# Interface mutations in a minibinder against a CheW-like domain

An exposed hydrophobic patch with a polar rim asks a binder to cover nonpolar side chains without leaving nearby polar groups stripped of water and short of partners. The site considered here, on a CheW-like domain-containing protein from unclassified Alkalinema, poses this problem: its strands display leucine and tryptophan beside loops bearing asparagine, serine and accessible backbone.

Target sequence: MNRSSLLTASITRTPITLDVGYLRVTLPHQIQAVLPMSSVQEVIAHPIHHITAIPNMPVSVLGLMNRRSQLLWLVDLANLLGIGGLELNSQTQSIVILKHNSLLVGCAVSAVEGMVQLTPDEFQAVPNHVPSSLLPYLRGCVVREENLLLILNPNAILQSPVLQL

Starting sequence of the 79-residue helical minibinder: DDDDEEAERFLEQFERVIRIIIKRYLKMAKSPKKKRIIKRRATRIIKRAAQEGSDEDNPDELFYLFMDFFEQLDFRLRQ

Predicted starting complex, target first:
Amino acid sequence: MNRSSLLTASITRTPITLDVGYLRVTLPHQIQAVLPMSSVQEVIAHPIHHITAIPNMPVSVLGLMNRRSQLLWLVDLANLLGIGGLELNSQTQSIVILKHNSLLVGCAVSAVEGMVQLTPDEFQAVPNHVPSSLLPYLRGCVVREENLLLILNPNAILQSPVLQL
Amino acid sequence: DDDDEEAERFLEQFERVIRIIIKRYLKMAKSPKKKRIIKRRATRIIKRAAQEGSDEDNPDELFYLFMDFFEQLDFRLRQ
């Protein structure tokens, strides 16, 4: 195997052009996470009473929503990640619509905090104290201003066994 | 033609959602009679959704028809 081919492939695989911006969100238990903007189609506030629950679905599936002629699952992201569900006690819910290839899922989060730019030299391995239920969904983590930001993997979320029924 | 493409994508998503829910109902059904009911009604709603999608320009109506269908199916299967 040619070493220069591996280095070239490594350089072309870096997220220099694809994942510069990240959407920062808050999940239950004060957990801070980020999603690459390349996978975020939209961020909305959706009325809670307009979510239609479907009988006999997993608890992390809140229901279905219709957005701009697109039918998509709405999931409690924290529940899907195994860290406990949202408290749905406000009139509206922050929802991040994720897209990868042809898959769309609305992810309910506690709050959307805004955008942050991350560079690869900030990325670290996930600390051992992070709950093991999160590990399949993480690309890594970063420390920013004394906050641990978990870098979520949208592909893993969209391919979760919960959604692959 | 962007409107036609949106309608086709919505119908594809609708069918995918139906198949996911039907798969769960089939796993829950213990009798061949209930499985036959689920399969027959699944075929009907997919066919009806294709007719409504081609005749109507309002995906919201298909969404509400879909939800009402599954509520009624769940009720019948509890009998």

All structures and outcomes are computed, from models assessed at the binding interface, and none is measured.

At the start, binder helix 1 lies across target L64, L71 and W73 and reaches the loop around target N56, while helix 3 meets target T52, I54 and L64. Each design is made from, and compared with, the running best, initially the starting sequence. Target residues are labelled as such, and all others belong to the binder.

## Helix 1 and the hydrophobic patch

I21R+D60N is predicted to be deleterious. In the starting design, I21 rests against target I54 and W73, and D60 hydrogen bonds to target N66. The mutant cannot be placed reliably, so its contacts are unknown. Burying arginine's charge among nonpolar side chains is a plausible cost, but the mutations are not separated.

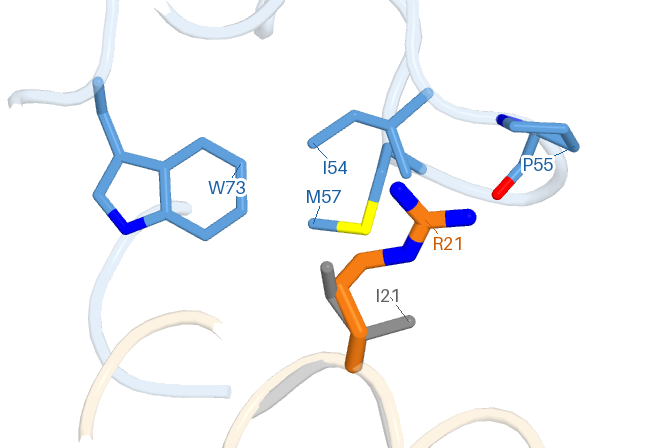
I21R laid onto the earlier pose near target I54, P55, M57 and W73, with the old side chain gray, the new one orange and target residues blue. The close-ups each come from a single predicted structure, whose polar contacts are dashed; some don't hold up in repeat predictions, and the text doesn't count them.

Q13S is predicted to be strongly beneficial and becomes the running best. Serine keeps glutamine's hydrogen bond to the backbone of target L71 and also fits against target Q70 and L71. The binder shifts, so that R9 bonds to the backbone of target R68, F10 pairs backbone to backbone with target S69, and E6 meets that serine. F10 and P59 give up their packing against target S69, and D60 releases target N66. The shorter side chain may let helix 1 settle closer to the target backbone.

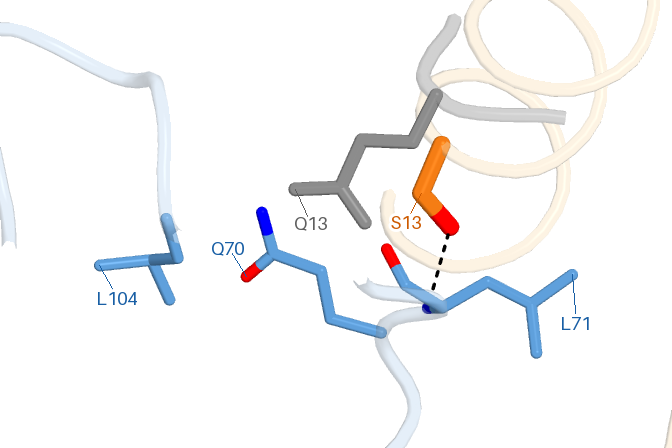
Q13S beside target Q70, L71 and L104.

For R24L, the prediction is strongly deleterious. Arginine lies along target M57 and P58 and hydrogen bonds to the backbone of target N56. Leucine touches target N56 and M57 but cannot supply that bond, and neighbouring Y25 loses its packing against target N56. This loop appears to suit a long side chain with a polar tip.

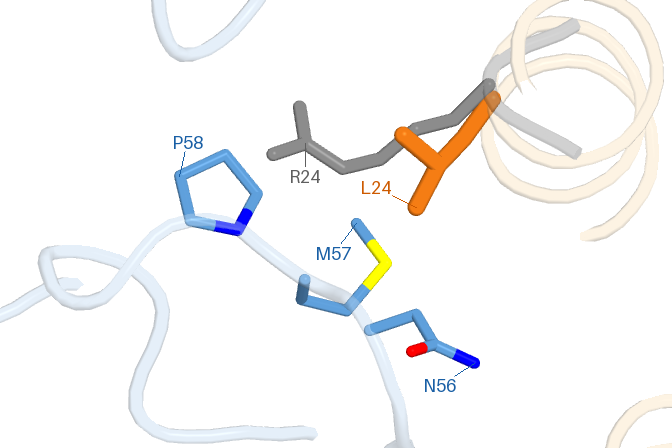
R24L at target N56, M57 and P58.

I20N+F70E has a deleterious predicted effect. N20 retains isoleucine's contacts with target W73 and L165 and adds a hydrogen bond to the tryptophan. On helix 3, F70 covers target I54 and P55, whereas glutamate reaches only the proline. The added bond probably fails to repay the reduced nonpolar coverage, though either mutation could be responsible.

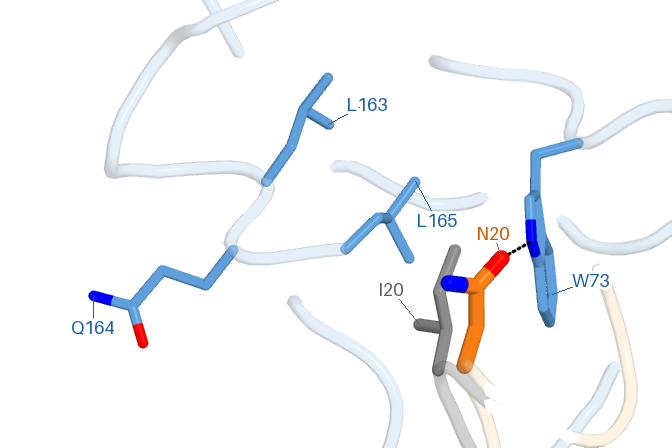
I20N with target W73, L163, Q164 and L165.

I21Q is predicted to be strongly deleterious, and the model yields no dependable placement. Because this mutation stands alone, it shows that position 21 is sensitive even to an uncharged replacement. Together with the arginine design, it suggests that target I54 and W73 need a nonpolar partner here.

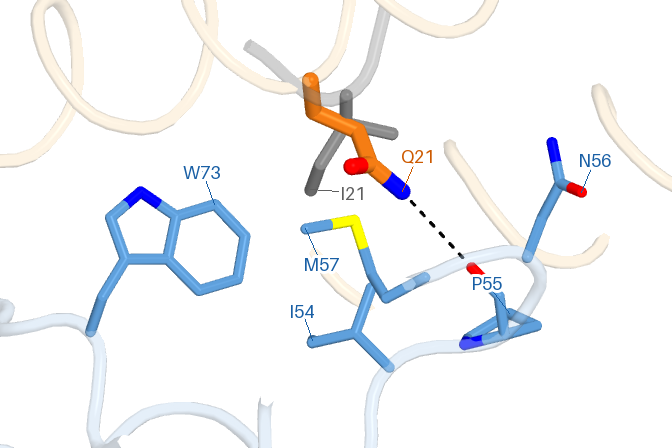
I21Q near target I54, P55, N56, M57 and W73.

## The loop leading into helix 3

E56G comes out as deleterious in the prediction. Glutamate lies against target N66 and R67 and bonds to the backbone of target R68. Glycine merely grazes target S69, and the nearby bond from S54 to target N66 disappears. Removing the side chain probably both frees the loop from an anchor and makes it more flexible.

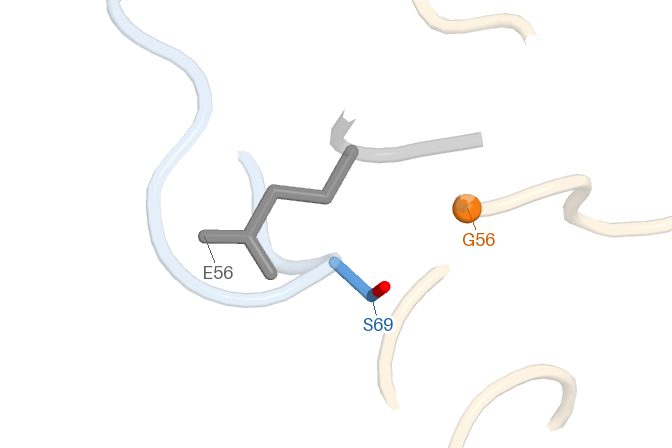
E56G near target S69, with the old binder laid onto the new pose.

A strongly deleterious effect is predicted for P59G. Proline sits against target H50, while glycine only brushes target N66. D60 regains its bond to target N66, but S54 loses its own, and R9 lets go of the target R68 backbone. Proline's rigid ring may both provide packing and hold the adjoining loop in position.

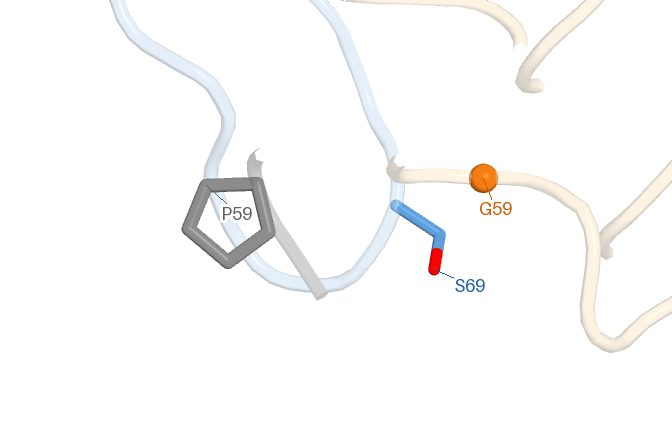
P59G near target S69, with the old binder superimposed on the new pose.

I45S+E56G is predicted to be deleterious. Position 45, on helix 2, has no persistent target contact as either residue. G56 has none in this design, and the bonds from S54 to target N66 and from R9 to target R68 are lost. The result agrees with E56G alone and reveals little about I45S.

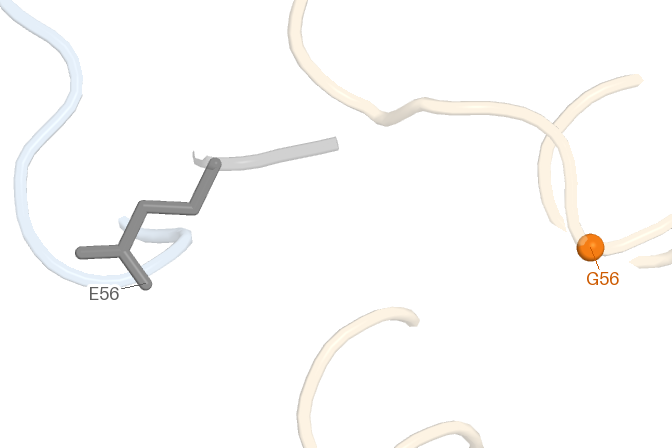
E56G with the old binder laid onto the new pose and no target residue close enough to be drawn.

## The helical faces along the target strands and loops

S13T+R19K is predicted to be strongly deleterious. Position 19 makes no lasting target contact before or after. Threonine only skims target S69, Q70 and L71, without serine's backbone hydrogen bond, and the binder shifts. Its branching methyl group may crowd a closely fitted position, although a contribution from R19K cannot be excluded.

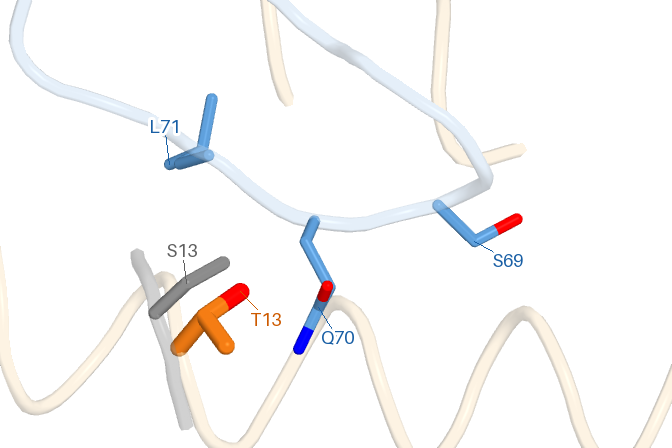
S13T beside target S69, Q70 and L71.

With S13A+R24I, the predicted effect is strongly deleterious, and no trustworthy bound arrangement emerges. Alanine lacks the hydroxyl that S13 offers to the target L71 backbone, and isoleucine lacks the polar tip that R24 offers to the target N56 backbone. Helix 1 may therefore lose its anchoring, but the share of each mutation is unknown.

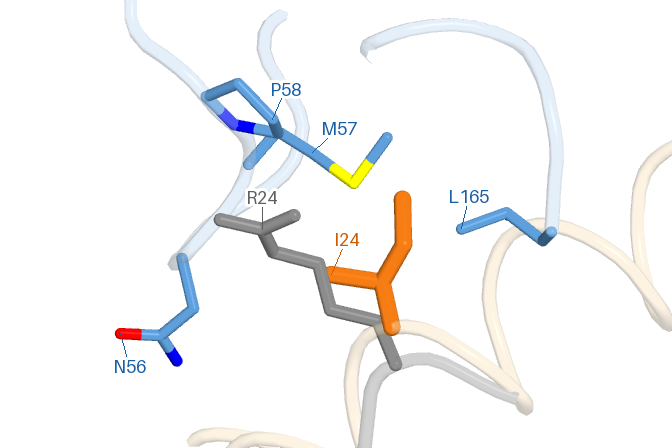
R24I with target N56, M57, P58 and L165.

R24L+F70Q is computed to be strongly deleterious. L24 leaves arginine's site on target N56, M57 and P58 for target L165, and Y25 loses its hydrogen bonds to that loop. Q70 keeps contact with target P55 but gives up target I54, as glutamate does. Since R24L alone is strongly deleterious, the cost of F70Q remains unresolved.

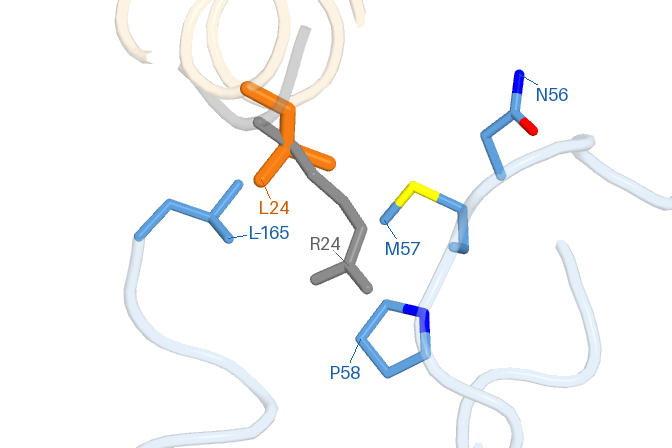
R24L alongside target N56, M57, P58 and L165.

The prediction for F10L+V17K is strongly deleterious. Lysine keeps valine's contacts with target L64, L71 and W73, reaches target L72, and bonds to the backbone of target L71. However, the binder moves and S13 loses its packing. L10 touches target S69 and Q70 but lacks F10's backbone pairing and its contact with target L71. A long, charged residue on the hydrophobic patch may displace the helix, though the missing phenyl ring could also matter.

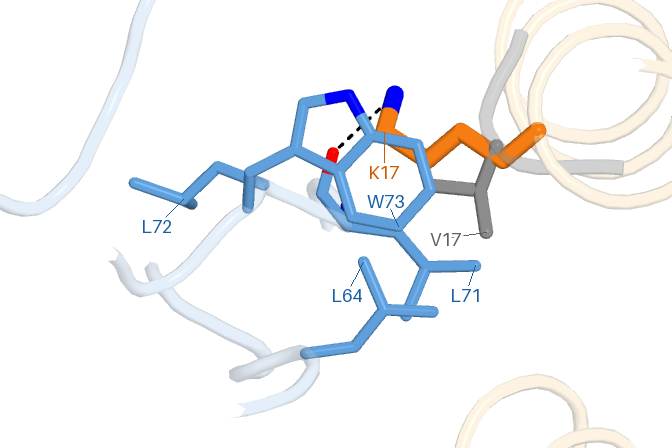
V17K among target L64, L71, L72 and W73.

F66D is predicted to be deleterious. Phenylalanine covers target I54 and L64, whereas aspartate has no sustained target contact, and S54 and E56 lose their hydrogen bonds to the target. New contacts, including a bond from D74 to target N66's neighbouring loop at N56, do not compensate. A short carboxylate is probably a poor substitute for an aromatic ring over these aliphatic residues.

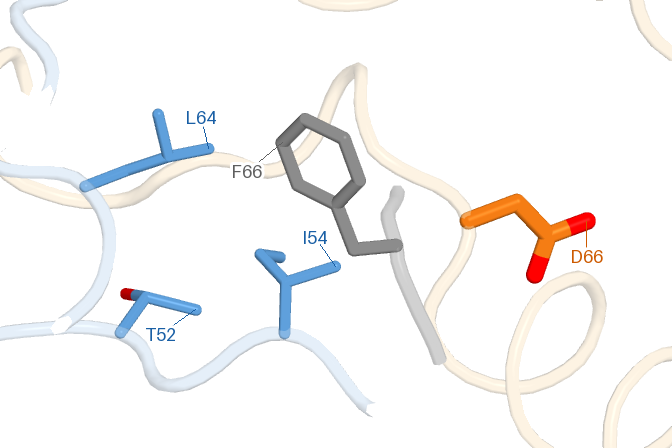
F66D near target T52, I54 and L64.

## The rim of the interface

D2E+R16K is predicted to be beneficial, and both mutations join Q13S in the running best. Position 2 has no steady contact with the target in either form. R16 lightly touches target Q70, S102 and L103, while lysine makes no persistent contact. Elsewhere, R9 gains packing against target Q70 and Y25 loses a bond to the target P55 backbone. These contacts do not clearly explain the gain.

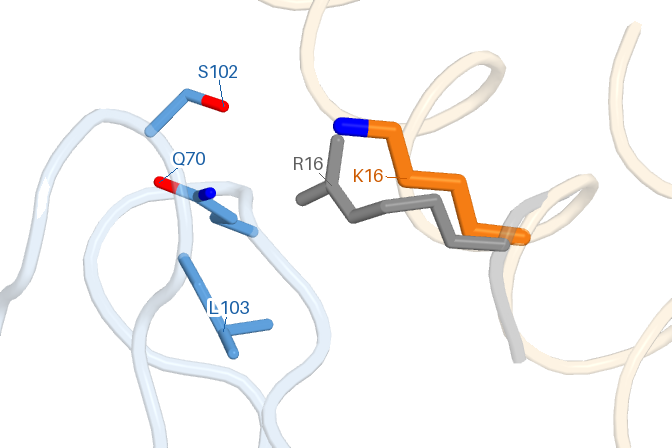
R16K near target Q70, S102 and L103.

For I20V+D60N, the predicted effect is beneficial, and both are carried into the running best. I20 contacts only target W73 in the parent design, whereas valine meets target W73 and L165. Neither residue at position 60 engages the target steadily. A smaller side chain that remains nonpolar may fit this edge better, but the credit cannot be assigned. D60N's presence here also points toward I21R as the liability in their earlier pairing.

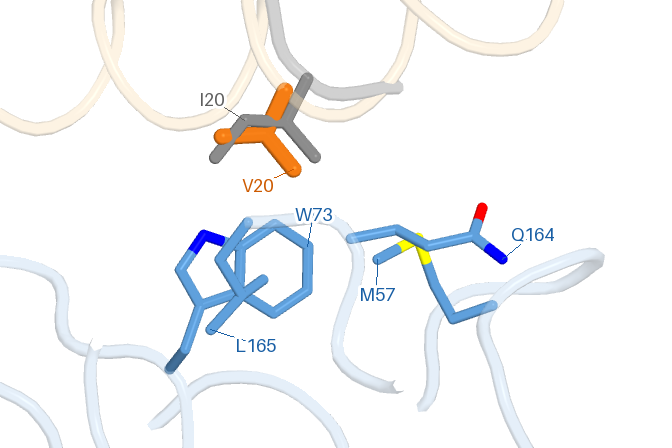
I20V with target M57, W73, Q164 and L165.

P59Q+D74Y is predicted to be strongly deleterious. Glutamine exchanges proline's contact with target H50 for packing and a hydrogen bond at target S69. Tyrosine reaches target P55 and N56, where D74 has no stable contact. The binder shifts, separating V17 from target L71 and breaking the bonds from R24 to target Q164 and from Y25 to target N56. The local gains seem to come at the expense of the overall fit, with neither mutation isolated.

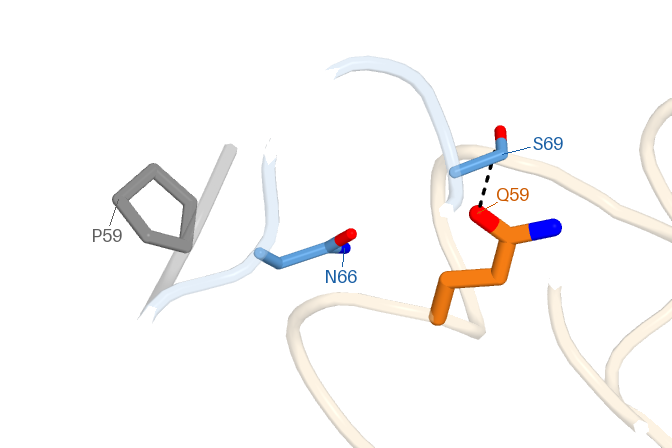
P59Q near target N66 and S69, with the old binder laid onto the new pose.

V20N+P59T gives a strongly deleterious prediction. Asparagine keeps valine's contact with target L165 but loses target W73, and threonine trades target H50 for a glancing contact with target N66. R9's bond to target R68 and V17's packing against target L71 also disappear. Either mutation may contribute, since the earlier designs that introduce N20 or replace P59 are deleterious too.

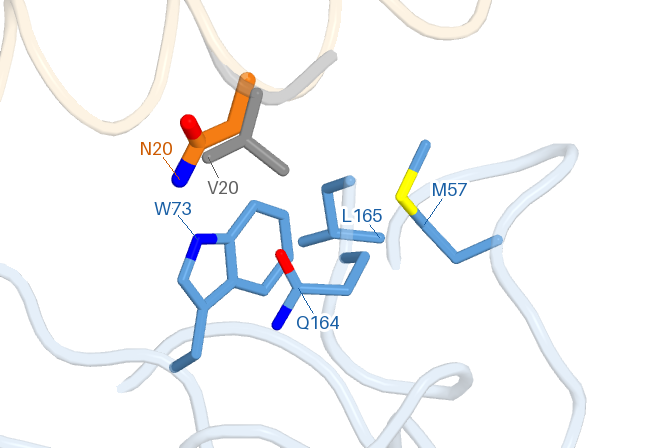
V20N with target M57, W73, Q164 and L165.

## The interface as a whole

The best design overall is D2E+Q13S+R16K+I20V+D60N. Relative to the start, this combination is predicted to be strongly beneficial, and its interface is modelled with confidence.

Final sequence: DEDDEEAERFLESFEKVIRVIIKRYLKMAKSPKKKRIIKRRATRIIKRAAQEGSDEDNPNELFYLFMDFFEQLDFRLRQ

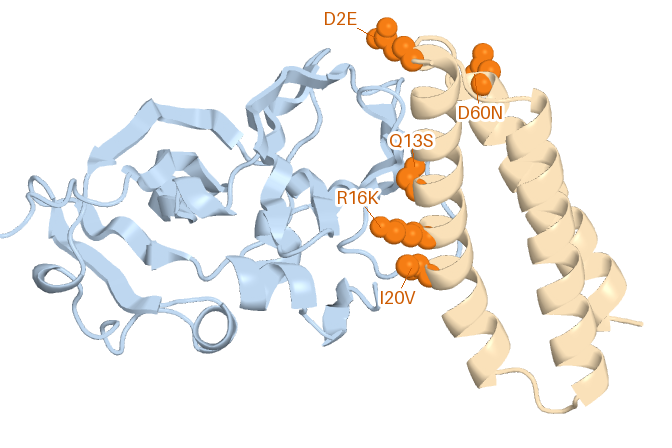
The final complex, with the target pale blue, the binder pale orange and side chains that differ from the start as orange spheres.

The predictions favor a nonpolar centre, with F10, F14, V17, I21, L62, F66 and F70 together covering target I54, L64, L71 and W73. Single mutations support I21 and F66 most directly, while F14 and L62 are untested. Beside this centre, a compact hydrophobic residue such as V20 appears to suit target W73 and L165.

Around it, they favor side chains that hydrogen bond to the target backbone: a small serine at 13 for target L71, arginine at 24 for target N56, and glutamate at 56, accompanied by R9, for target R68. Proline is preferred at 59, against target H50. They disfavor polar or charged groups over the hydrophobic patch, larger residues at 13, aliphatic replacements for R24, glycine at 56 or 59, and added contacts that pull the helices away from these backbone anchors.